The starting design is a nanobody (VHH) modelled against a bacterial DUF4387 domain-containing protein.

Target sequence: MKKVYLKDIAKVLRSKNSGPFEMTLDIIFKNKEDYEKIKGLGIINEDLISRIYNIDREKIITFVYFDAANAIKITIPRLRPQGTVGETDMHAAQQHIPLMFVEVPWE

Starting nanobody: EVQLVESGGGLVQPGRSLTLSCAASGSTLSGYLMGWYRQAPGKQRELVAAIVYVGAVYADSVKGRFTISRDNAKNSIYLQMNSLRPEDTALYYCARAQVPLTPFAYWGQGTQVTVSS

This is the structural model for those sequences.
């Protein structure tokens, strides 16, 4: 069984602020074929997000497979509110790193 | 309590190399997402490199020059920095995820790297 990291499949994998209390995770694939293969595997789902970010599924604000853009868009509450003591950059720009290392069966 | 201690920073000339070390105590690094971040004066903290087992990711600005590695026996990670440039000047932080594959939660105090003529 061959597995690769999500970072090696995705064209874009990033996080960004979507408000003072929310952040968005974007996963954009290189082409429709890769997107449909990922969608069909079902590995990128609400349970995965719940486990990685240690939040209840009902707290996930948005989880959308956006067919027109070959993309998955996920909005969750921020782990630390923007403007708290600490690194807003860490909370906003680097929250996607754990997703990069998710293993996916891939040929 | 997990503690991360960085070392190996210093003042070096452009084009030279440095190796940063990060030793952990209070818990193992084995199996955990680990990373190196840096913060230059007046700038946001940015990812330099991250590692899980043998898989690694690098910032574009350091690809081909920096290498992240892990030594589980010494409970440590390293950052080999070659061909250093003045723009690499920053306070370098080691970080560990709270559980094996989650956002970073534990941070060291940082080690200063200054690249100057």
């Amino acid at each position: 069984m061959k597995k690769v990291y999500l970072k090696d499949i995705a064209k874009v994998l990033r996080s960004k602020n979507s408000g003072p209390f929310e952040m968005t995770l974007d996963i954009i694939f290189k082409n429709k074929e890769d997107y449909e293969k990922i969608k069909g595997l079902g590995i990128i789902n609400e349970d995965l997000i719940s486990r990685i970010y240690n939040i209840d599924r009902e707290k996930i604000i948005t989880f959308v497979y956006f067919d027109a853009a070959n993309a998955i868009k996920i909005t969750i509450p921020r782990l630390r509110p923007q403007g708290t003591v600490g690194e807003t950059d860490m909370h906003a720009a680097q929250q996607h790193i754990p997703l990069m290392f998710v293993e996916v069966p891939w040929e | 309590e997990v503690q991360l201690v960085e070392s190996g920073g210093g003042l070096v000339q452009p084009g030279r190399s440095l190796t940063l070390s990060c030793a952990a105590s209070g818990s193992t690094l084995s199996g955990y997402l680990m990373g190196w971040y840096r913060q230059a004066p007046g700038k946001q903290r940015e990812l330099v490199a991250a590692i899980v087992y043998v898989g690694a990711v690098y910032a574009d600005s350091v690809k081909g020059r920096f290498t992240i590695s892990r030594d589980n026996a010494k409970n440590s990670i390293y950052l080999q920095m070659n061909s250093l440039r003045p723009e690499d000047t920053a306070l370098y932080y080691c970080a560990r995820a709270q559980v094996p594959l989650t956002p970073f939660a534990y941070w060291g105090q940082g080690t200063q790297v200054t690249v100057s003529s």

Numbering is sequential along each chain rather than by an antibody scheme. Every structure and effect on binding described here comes from computation, not from laboratory measurement.

The nanobody sits on a hydrophobic helical patch formed by target Ile97, Pro98, Met100 and Phe101. It covers this patch with Leu33 of CDR1, framework Leu47, Ala50, Val52 and Val57 of CDR2, and Leu101, Pro103 and Phe104 of CDR3. Nearby, binder Arg45 forms a salt bridge with target Glu87. Each candidate is made from and compared with the reference, the best design so far.

## Candidate 1: L101I/P103A

L101I/P103A is expected to reduce affinity. In the reference, binder Leu101 rests against target Pro98, Phe101 and Val102, while binder Pro103 meets target Tyr53, Leu79 and Pro98. The candidate has no reliable pose, but reshaping the leucine and removing the rigid proline ring may disturb this fit.

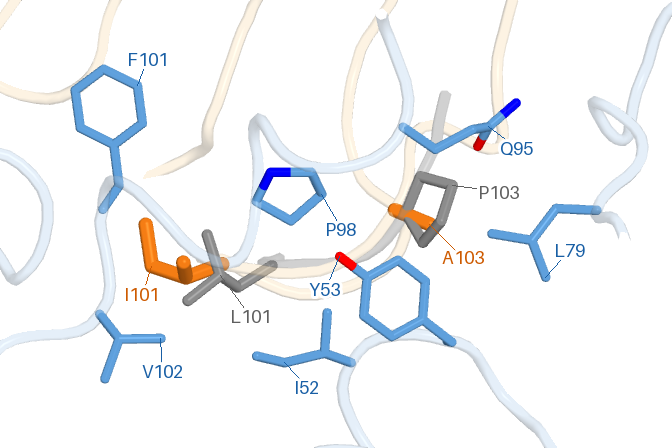
L101I/P103A is shown with old side chains in gray, new ones in orange, and target residues including Tyr53, Pro98 and Phe101 in blue. In every panel, a dashed line is a polar contact in that particular model; the discussion ignores those that don't recur across predictions.

## Candidate 2: L101Y/P103L

With L101Y/P103L, predicted binding is reduced. The same two binder positions now carry larger side chains, which might crowd target Pro98. The complex is too uncertain to confirm this.

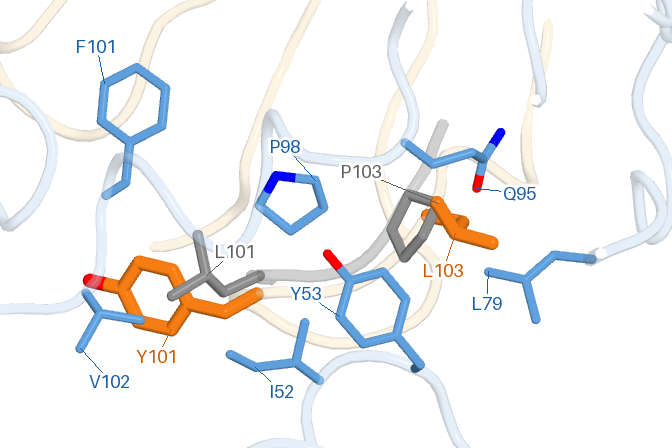
L101Y/P103L appears with target Tyr53, Leu79, Pro98 and Phe101.

## Candidate 3: L101F/F104I

L101F/F104I lowers predicted affinity. It enlarges the binder's Leu101 and removes the ring that its Phe104 lays against target Ile97. No dependable pose emerges, and the two effects cannot be separated.

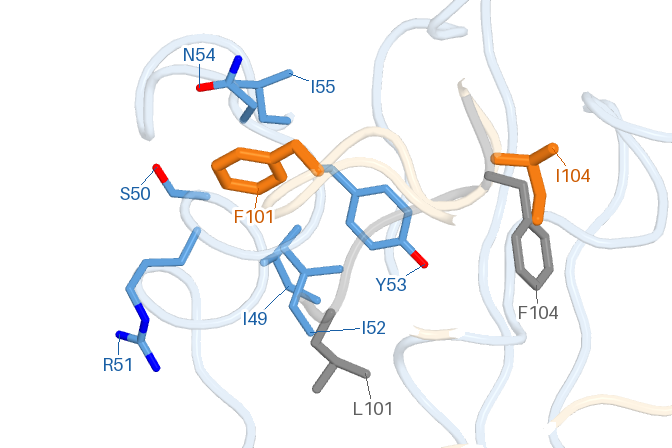
L101F/F104I is laid onto the reference pose, with target residues Ile49 through Ile55.

## Candidate 4: A50F

A50F is expected to weaken binding. The methyl group of binder Ala50 already reaches target Phe101, so there may be no room for a phenyl ring. That remains an inference, because the candidate cannot be placed with confidence.

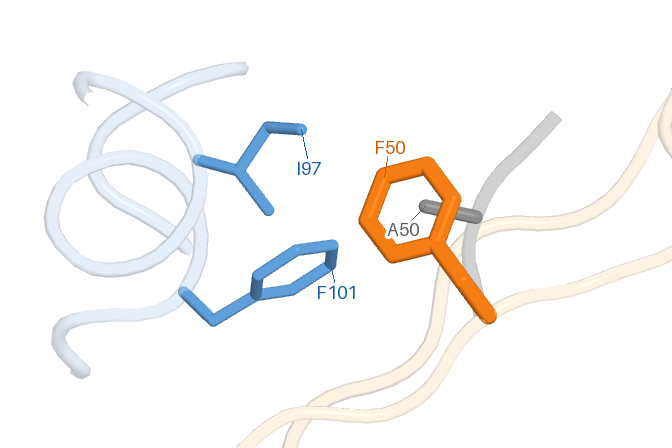
A50F is shown with target Ile97 and Phe101.

## Candidate 5: L33F/P103L

Predicted binding is reduced for L33F/P103L. In the reference, binder Leu33 lies across target Ile97, Pro98 and Phe101. Both mutations add bulk around target Pro98 and could spoil the fit despite being hydrophobic, although the new contacts are unresolved.

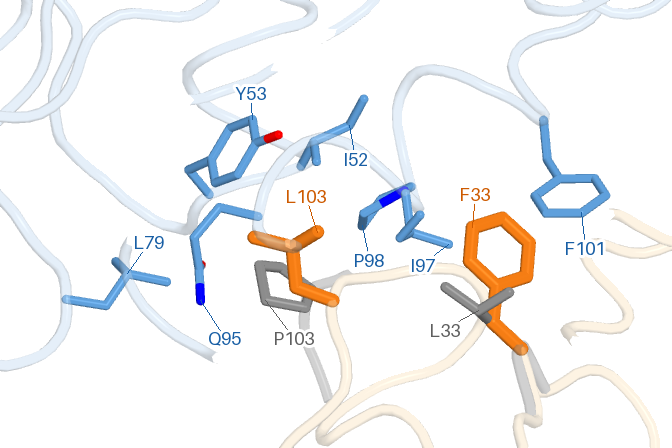
L33F/P103L is overlaid on the reference pose near target Tyr53, Ile97, Pro98 and Phe101.

## Candidate 6: L33K/G55L

L33K/G55L is expected to reduce affinity. Lysine brings a charge to the hydrophobic patch, while leucine replaces a flexible glycine that only grazes target Tyr5 and Phe101. Either could be costly, and there is no trustworthy pose to distinguish them.

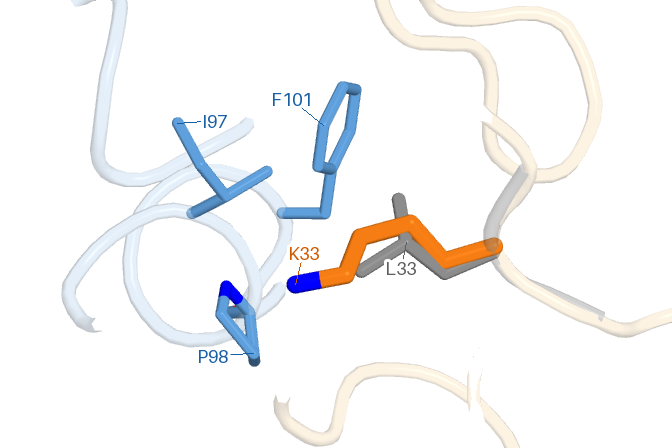
L33K is laid onto the reference pose beside target Ile97, Pro98 and Phe101.

## Candidate 7: L101P

L101P reduces predicted binding. Proline has less reach than leucine and restricts the backbone, so it probably cannot maintain the packing against target Pro98, Phe101 and Val102. Its own placement is uncertain, and the starting design remains the reference.

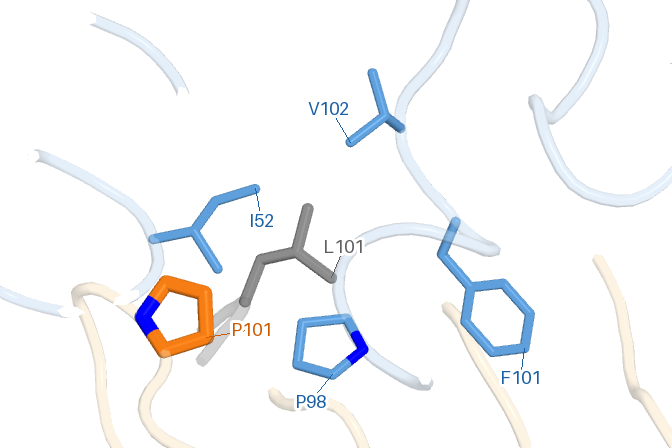
L101P is superimposed on the reference pose with target Ile52, Pro98, Phe101 and Val102.

## Candidate 8: V99Y/T102S

V99Y/T102S is expected to enhance affinity greatly. Binder Val99 has no consistent partner, whereas the longer tyrosine lies against target Asn54. Binder Thr102 skims target Arg51, Ile52 and Pro98, and serine still skims the latter two. The added aromatic contact is a plausible source of the gain, though neither mutation is tested alone. Both carry forward in the new reference.

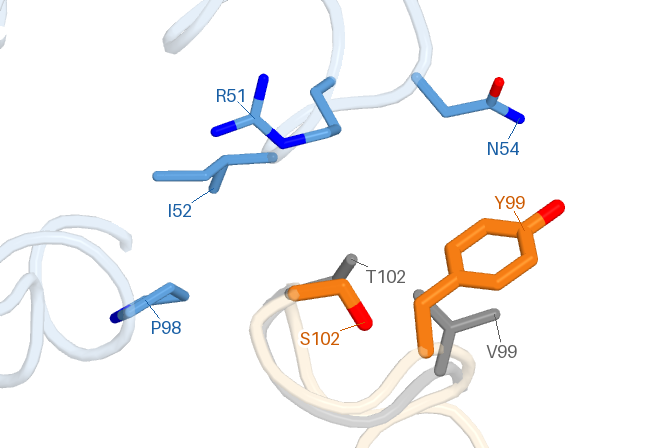
V99Y/T102S is shown with target Arg51, Ile52, Asn54 and Pro98.

## Candidate 9: S102I/P103V

With S102I/P103V, predicted binding is sharply reduced. Two adjacent beta-branched residues may reshape CDR3 and disrupt the proline's fit against target Tyr53, Leu79 and Pro98. The model offers no reliable arrangement to check this against.

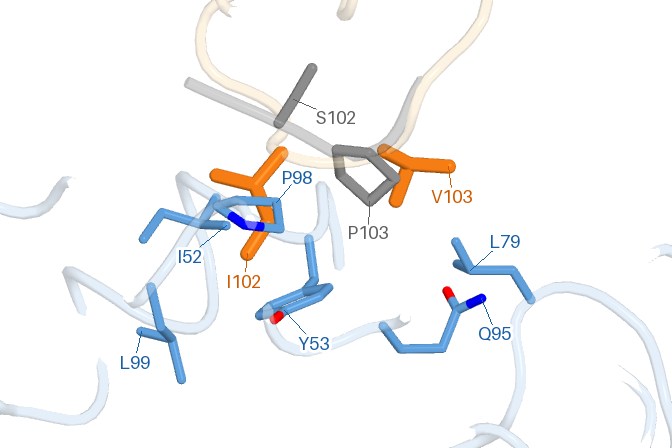
S102I/P103V is placed on the reference pose near target Ile52, Tyr53, Leu79 and Pro98.

## Candidate 10: Y53N/A56T

Y53N/A56T improves predicted binding. Binder Asn53 only brushes target Tyr5, as the tyrosine did, and binder Thr56 keeps the alanine's backbone hydrogen bond to target Lys7. These unchanged contacts do not explain the gain. The candidate becomes the reference.

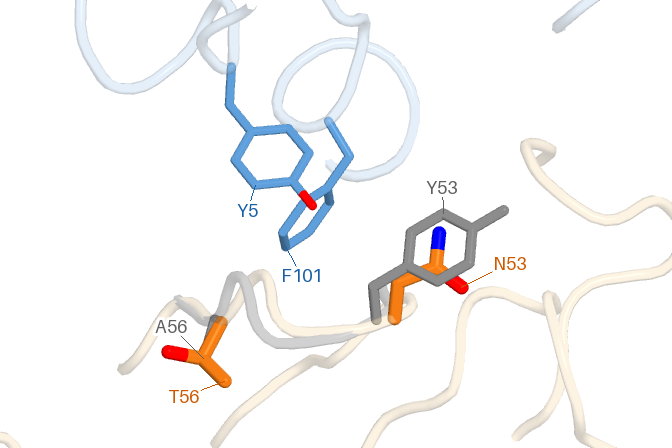
Y53N/A56T appears with target Tyr5 and Phe101.

## Candidate 11: V52W/L101F

V52W/L101F is expected to reduce affinity. Binder Trp52 meets target Phe101, as valine did. The new phenylalanine keeps the leucine's partners and adds target Ile52, while binder Val57 picks up packing against target Lys7. More contact is thus no guarantee of a better design, perhaps because one or both large rings fit only with strain.

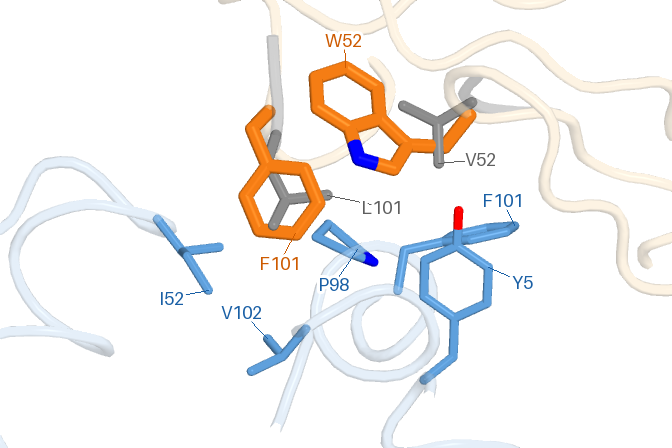
V52W/L101F is shown with target Tyr5, Ile52, Pro98, Phe101 and Val102.

## Candidate 12: V52F

Predicted binding is improved by V52F. Binder Phe52 retains the packing against target Phe101 and gains a backbone hydrogen bond to target Tyr5. The phenyl ring likely suits its aromatic neighbour and may settle CDR2 where the backbone can form that bond. Here the gain belongs to a single mutation, which joins the reference.

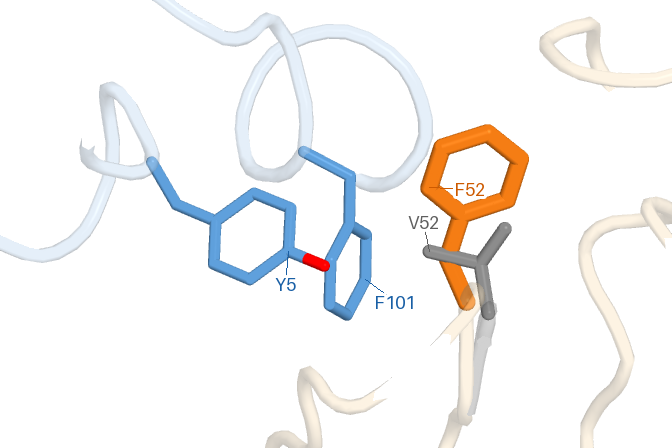
V52F is drawn with target Tyr5 and Phe101.

## Candidate 13: F52A/T56L

F52A/T56L is expected to lower affinity. Binder Ala52 still touches target Phe101, but the hydrogen bond to target Tyr5 disappears, as does the packing of binder Ala50 against target Phe101. Binder Leu56 preserves the backbone bond to target Lys7, making the missing ring the likelier cause.

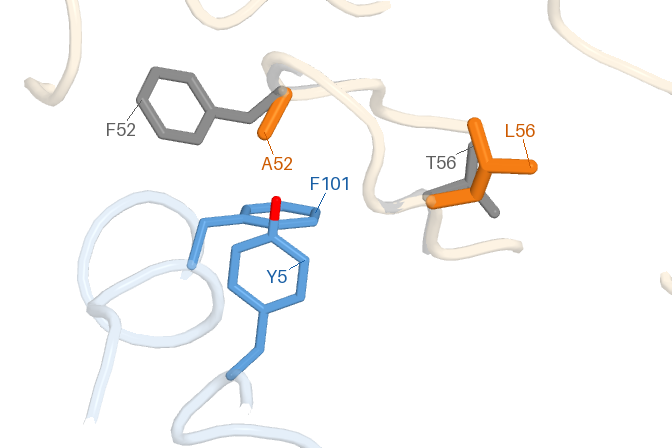
F52A/T56L is shown alongside target Tyr5 and Phe101.

## Candidate 14: V54L/S102D

For V54L/S102D, predicted binding is reduced. Binder position 54 stays in marginal contact with target Tyr5. Binder Asp102 exchanges light contact with target Ile52 and Pro98 for a hydrogen bond to target Asn54. That bond may not repay the cost of stripping water from a charged group, though the leucine could also contribute.

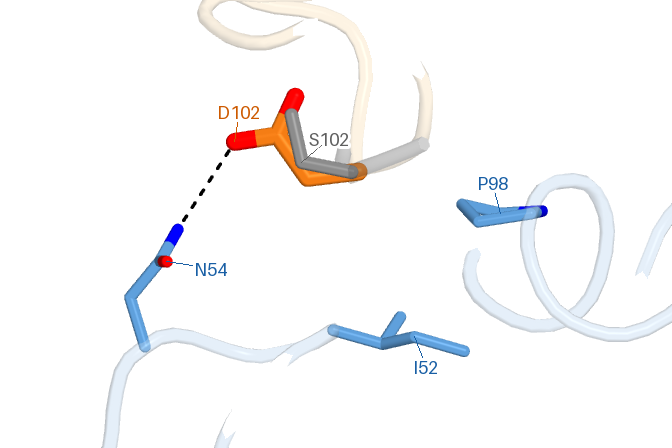
S102D appears with target Ile52, Asn54 and Pro98.

## Candidate 15: V57Q

V57Q leaves predicted binding essentially unchanged. Glutamine keeps the valine's packing against target Met100 and Phe101 and adds a hydrogen bond to target Lys7. Such a bond may do little more than replace one with water. The reference keeps its valine.

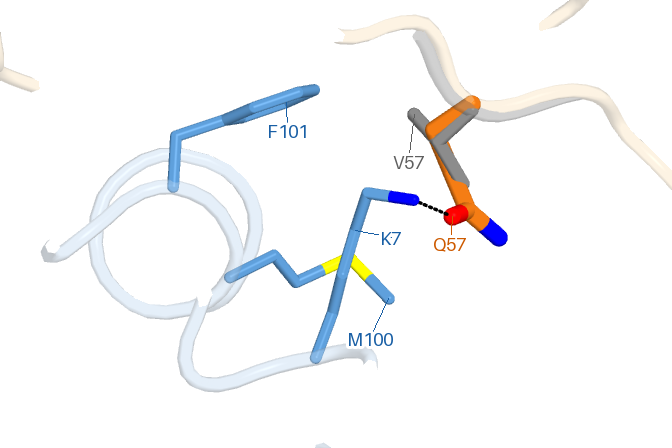
V57Q is shown with target Lys7, Met100 and Phe101.

## Candidate 16: L101E/S102N

L101E/S102N is expected to reduce affinity substantially. Glutamate puts a charge where leucine meets the nonpolar target residues Pro98, Phe101 and Val102. This seems more damaging than replacing the binder's lightly engaged Ser102, but the mutations come together and the resulting pose is uncertain.

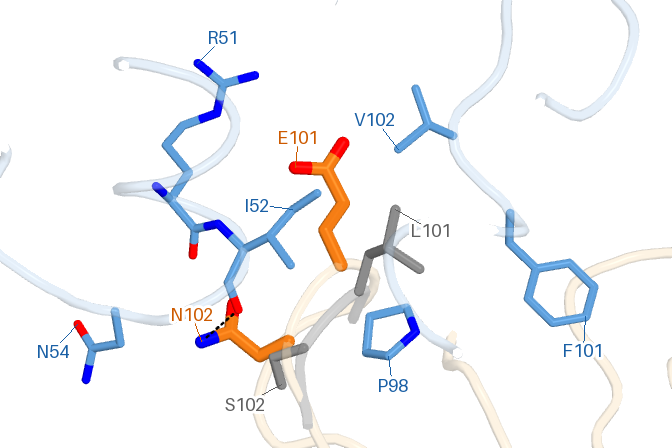
L101E/S102N is drawn with target Ile52, Asn54, Pro98, Phe101 and Val102.

## Candidate 17: F52Y/F104Y

With F52Y/F104Y, predicted binding is about the same. Binder Tyr52 reproduces the phenylalanine's contacts with target Tyr5 and Phe101. Binder Phe104 only grazes target Ile97 in this reference, and its replacement grazes target Leu79 and Arg80 instead. Binder Tyr99 loses contact with target Asn54, suggesting that this contact is either dispensable or compensated. Neither mutation is kept.

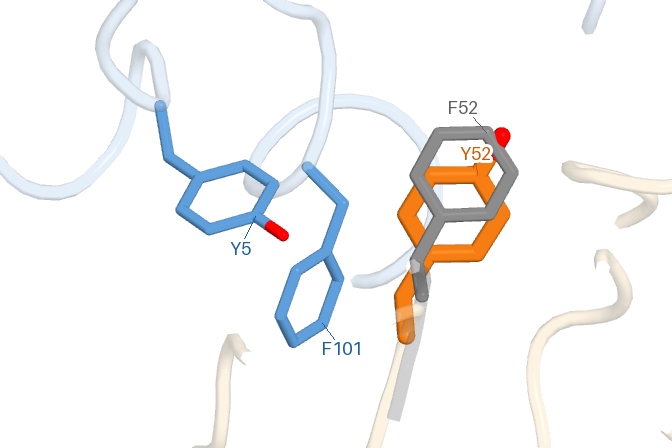
F52Y is shown beside target Tyr5 and Phe101.

## The resulting design

The best design overall is candidate 12, which carries V52F/Y53N/A56T/V99Y/T102S. Its predicted binding is greatly improved over the start, and its interface is modelled with confidence.

Final nanobody: EVQLVESGGGLVQPGRSLTLSCAASGSTLSGYLMGWYRQAPGKQRELVAAIFNVGTVYADSVKGRFTISRDNAKNSIYLQMNSLRPEDTALYYCARAQYPLSPFAYWGQGTQVTVSS

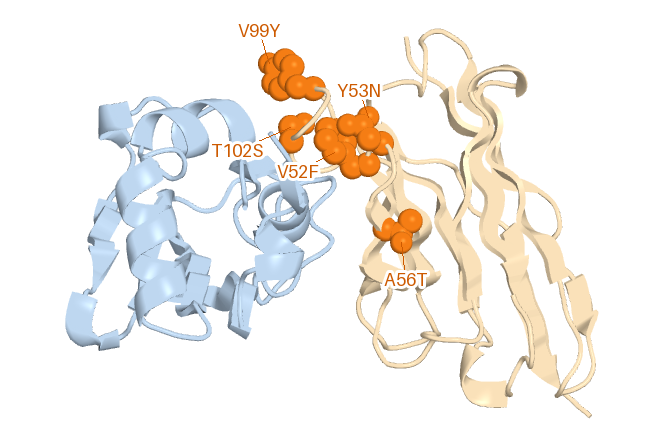
The whole complex is shown with the target in pale blue, the binder in pale orange, and side chains that differ from the start as orange spheres.

## What this target wants from a binder

The predictions favor a close hydrophobic fit over target Ile97, Pro98 and Phe101, supplied by leucines at binder positions 33 and 101, a small alanine at 50 and proline at 103. Every candidate that alters one of these fares worse, although only positions 50 and 101 are tested alone. The binder's framework extends the interface, with Gln44 against target Met90, Arg45 against target Thr88, and Leu47 against target Ile97.

In CDR2, the predictions favor phenylalanine at position 52 against target Phe101, with tyrosine apparently tolerated. Binder Phe52 and Gly55 form backbone hydrogen bonds to target Tyr5, and binder Thr56 forms one to target Lys7. Position 57 accepts valine or glutamine. The binder's Asn53 and Thr56 are favored as a pair, as are its Tyr99 and Ser102 in CDR3, which bring the largest predicted gain.

The changes to avoid appear to be charges facing the hydrophobic patch, extra bulk at binder positions 33, 50, 101 and 103, a proline at 101 and loss of the one at 103. An added contact or hydrogen bond does not by itself ensure higher predicted affinity.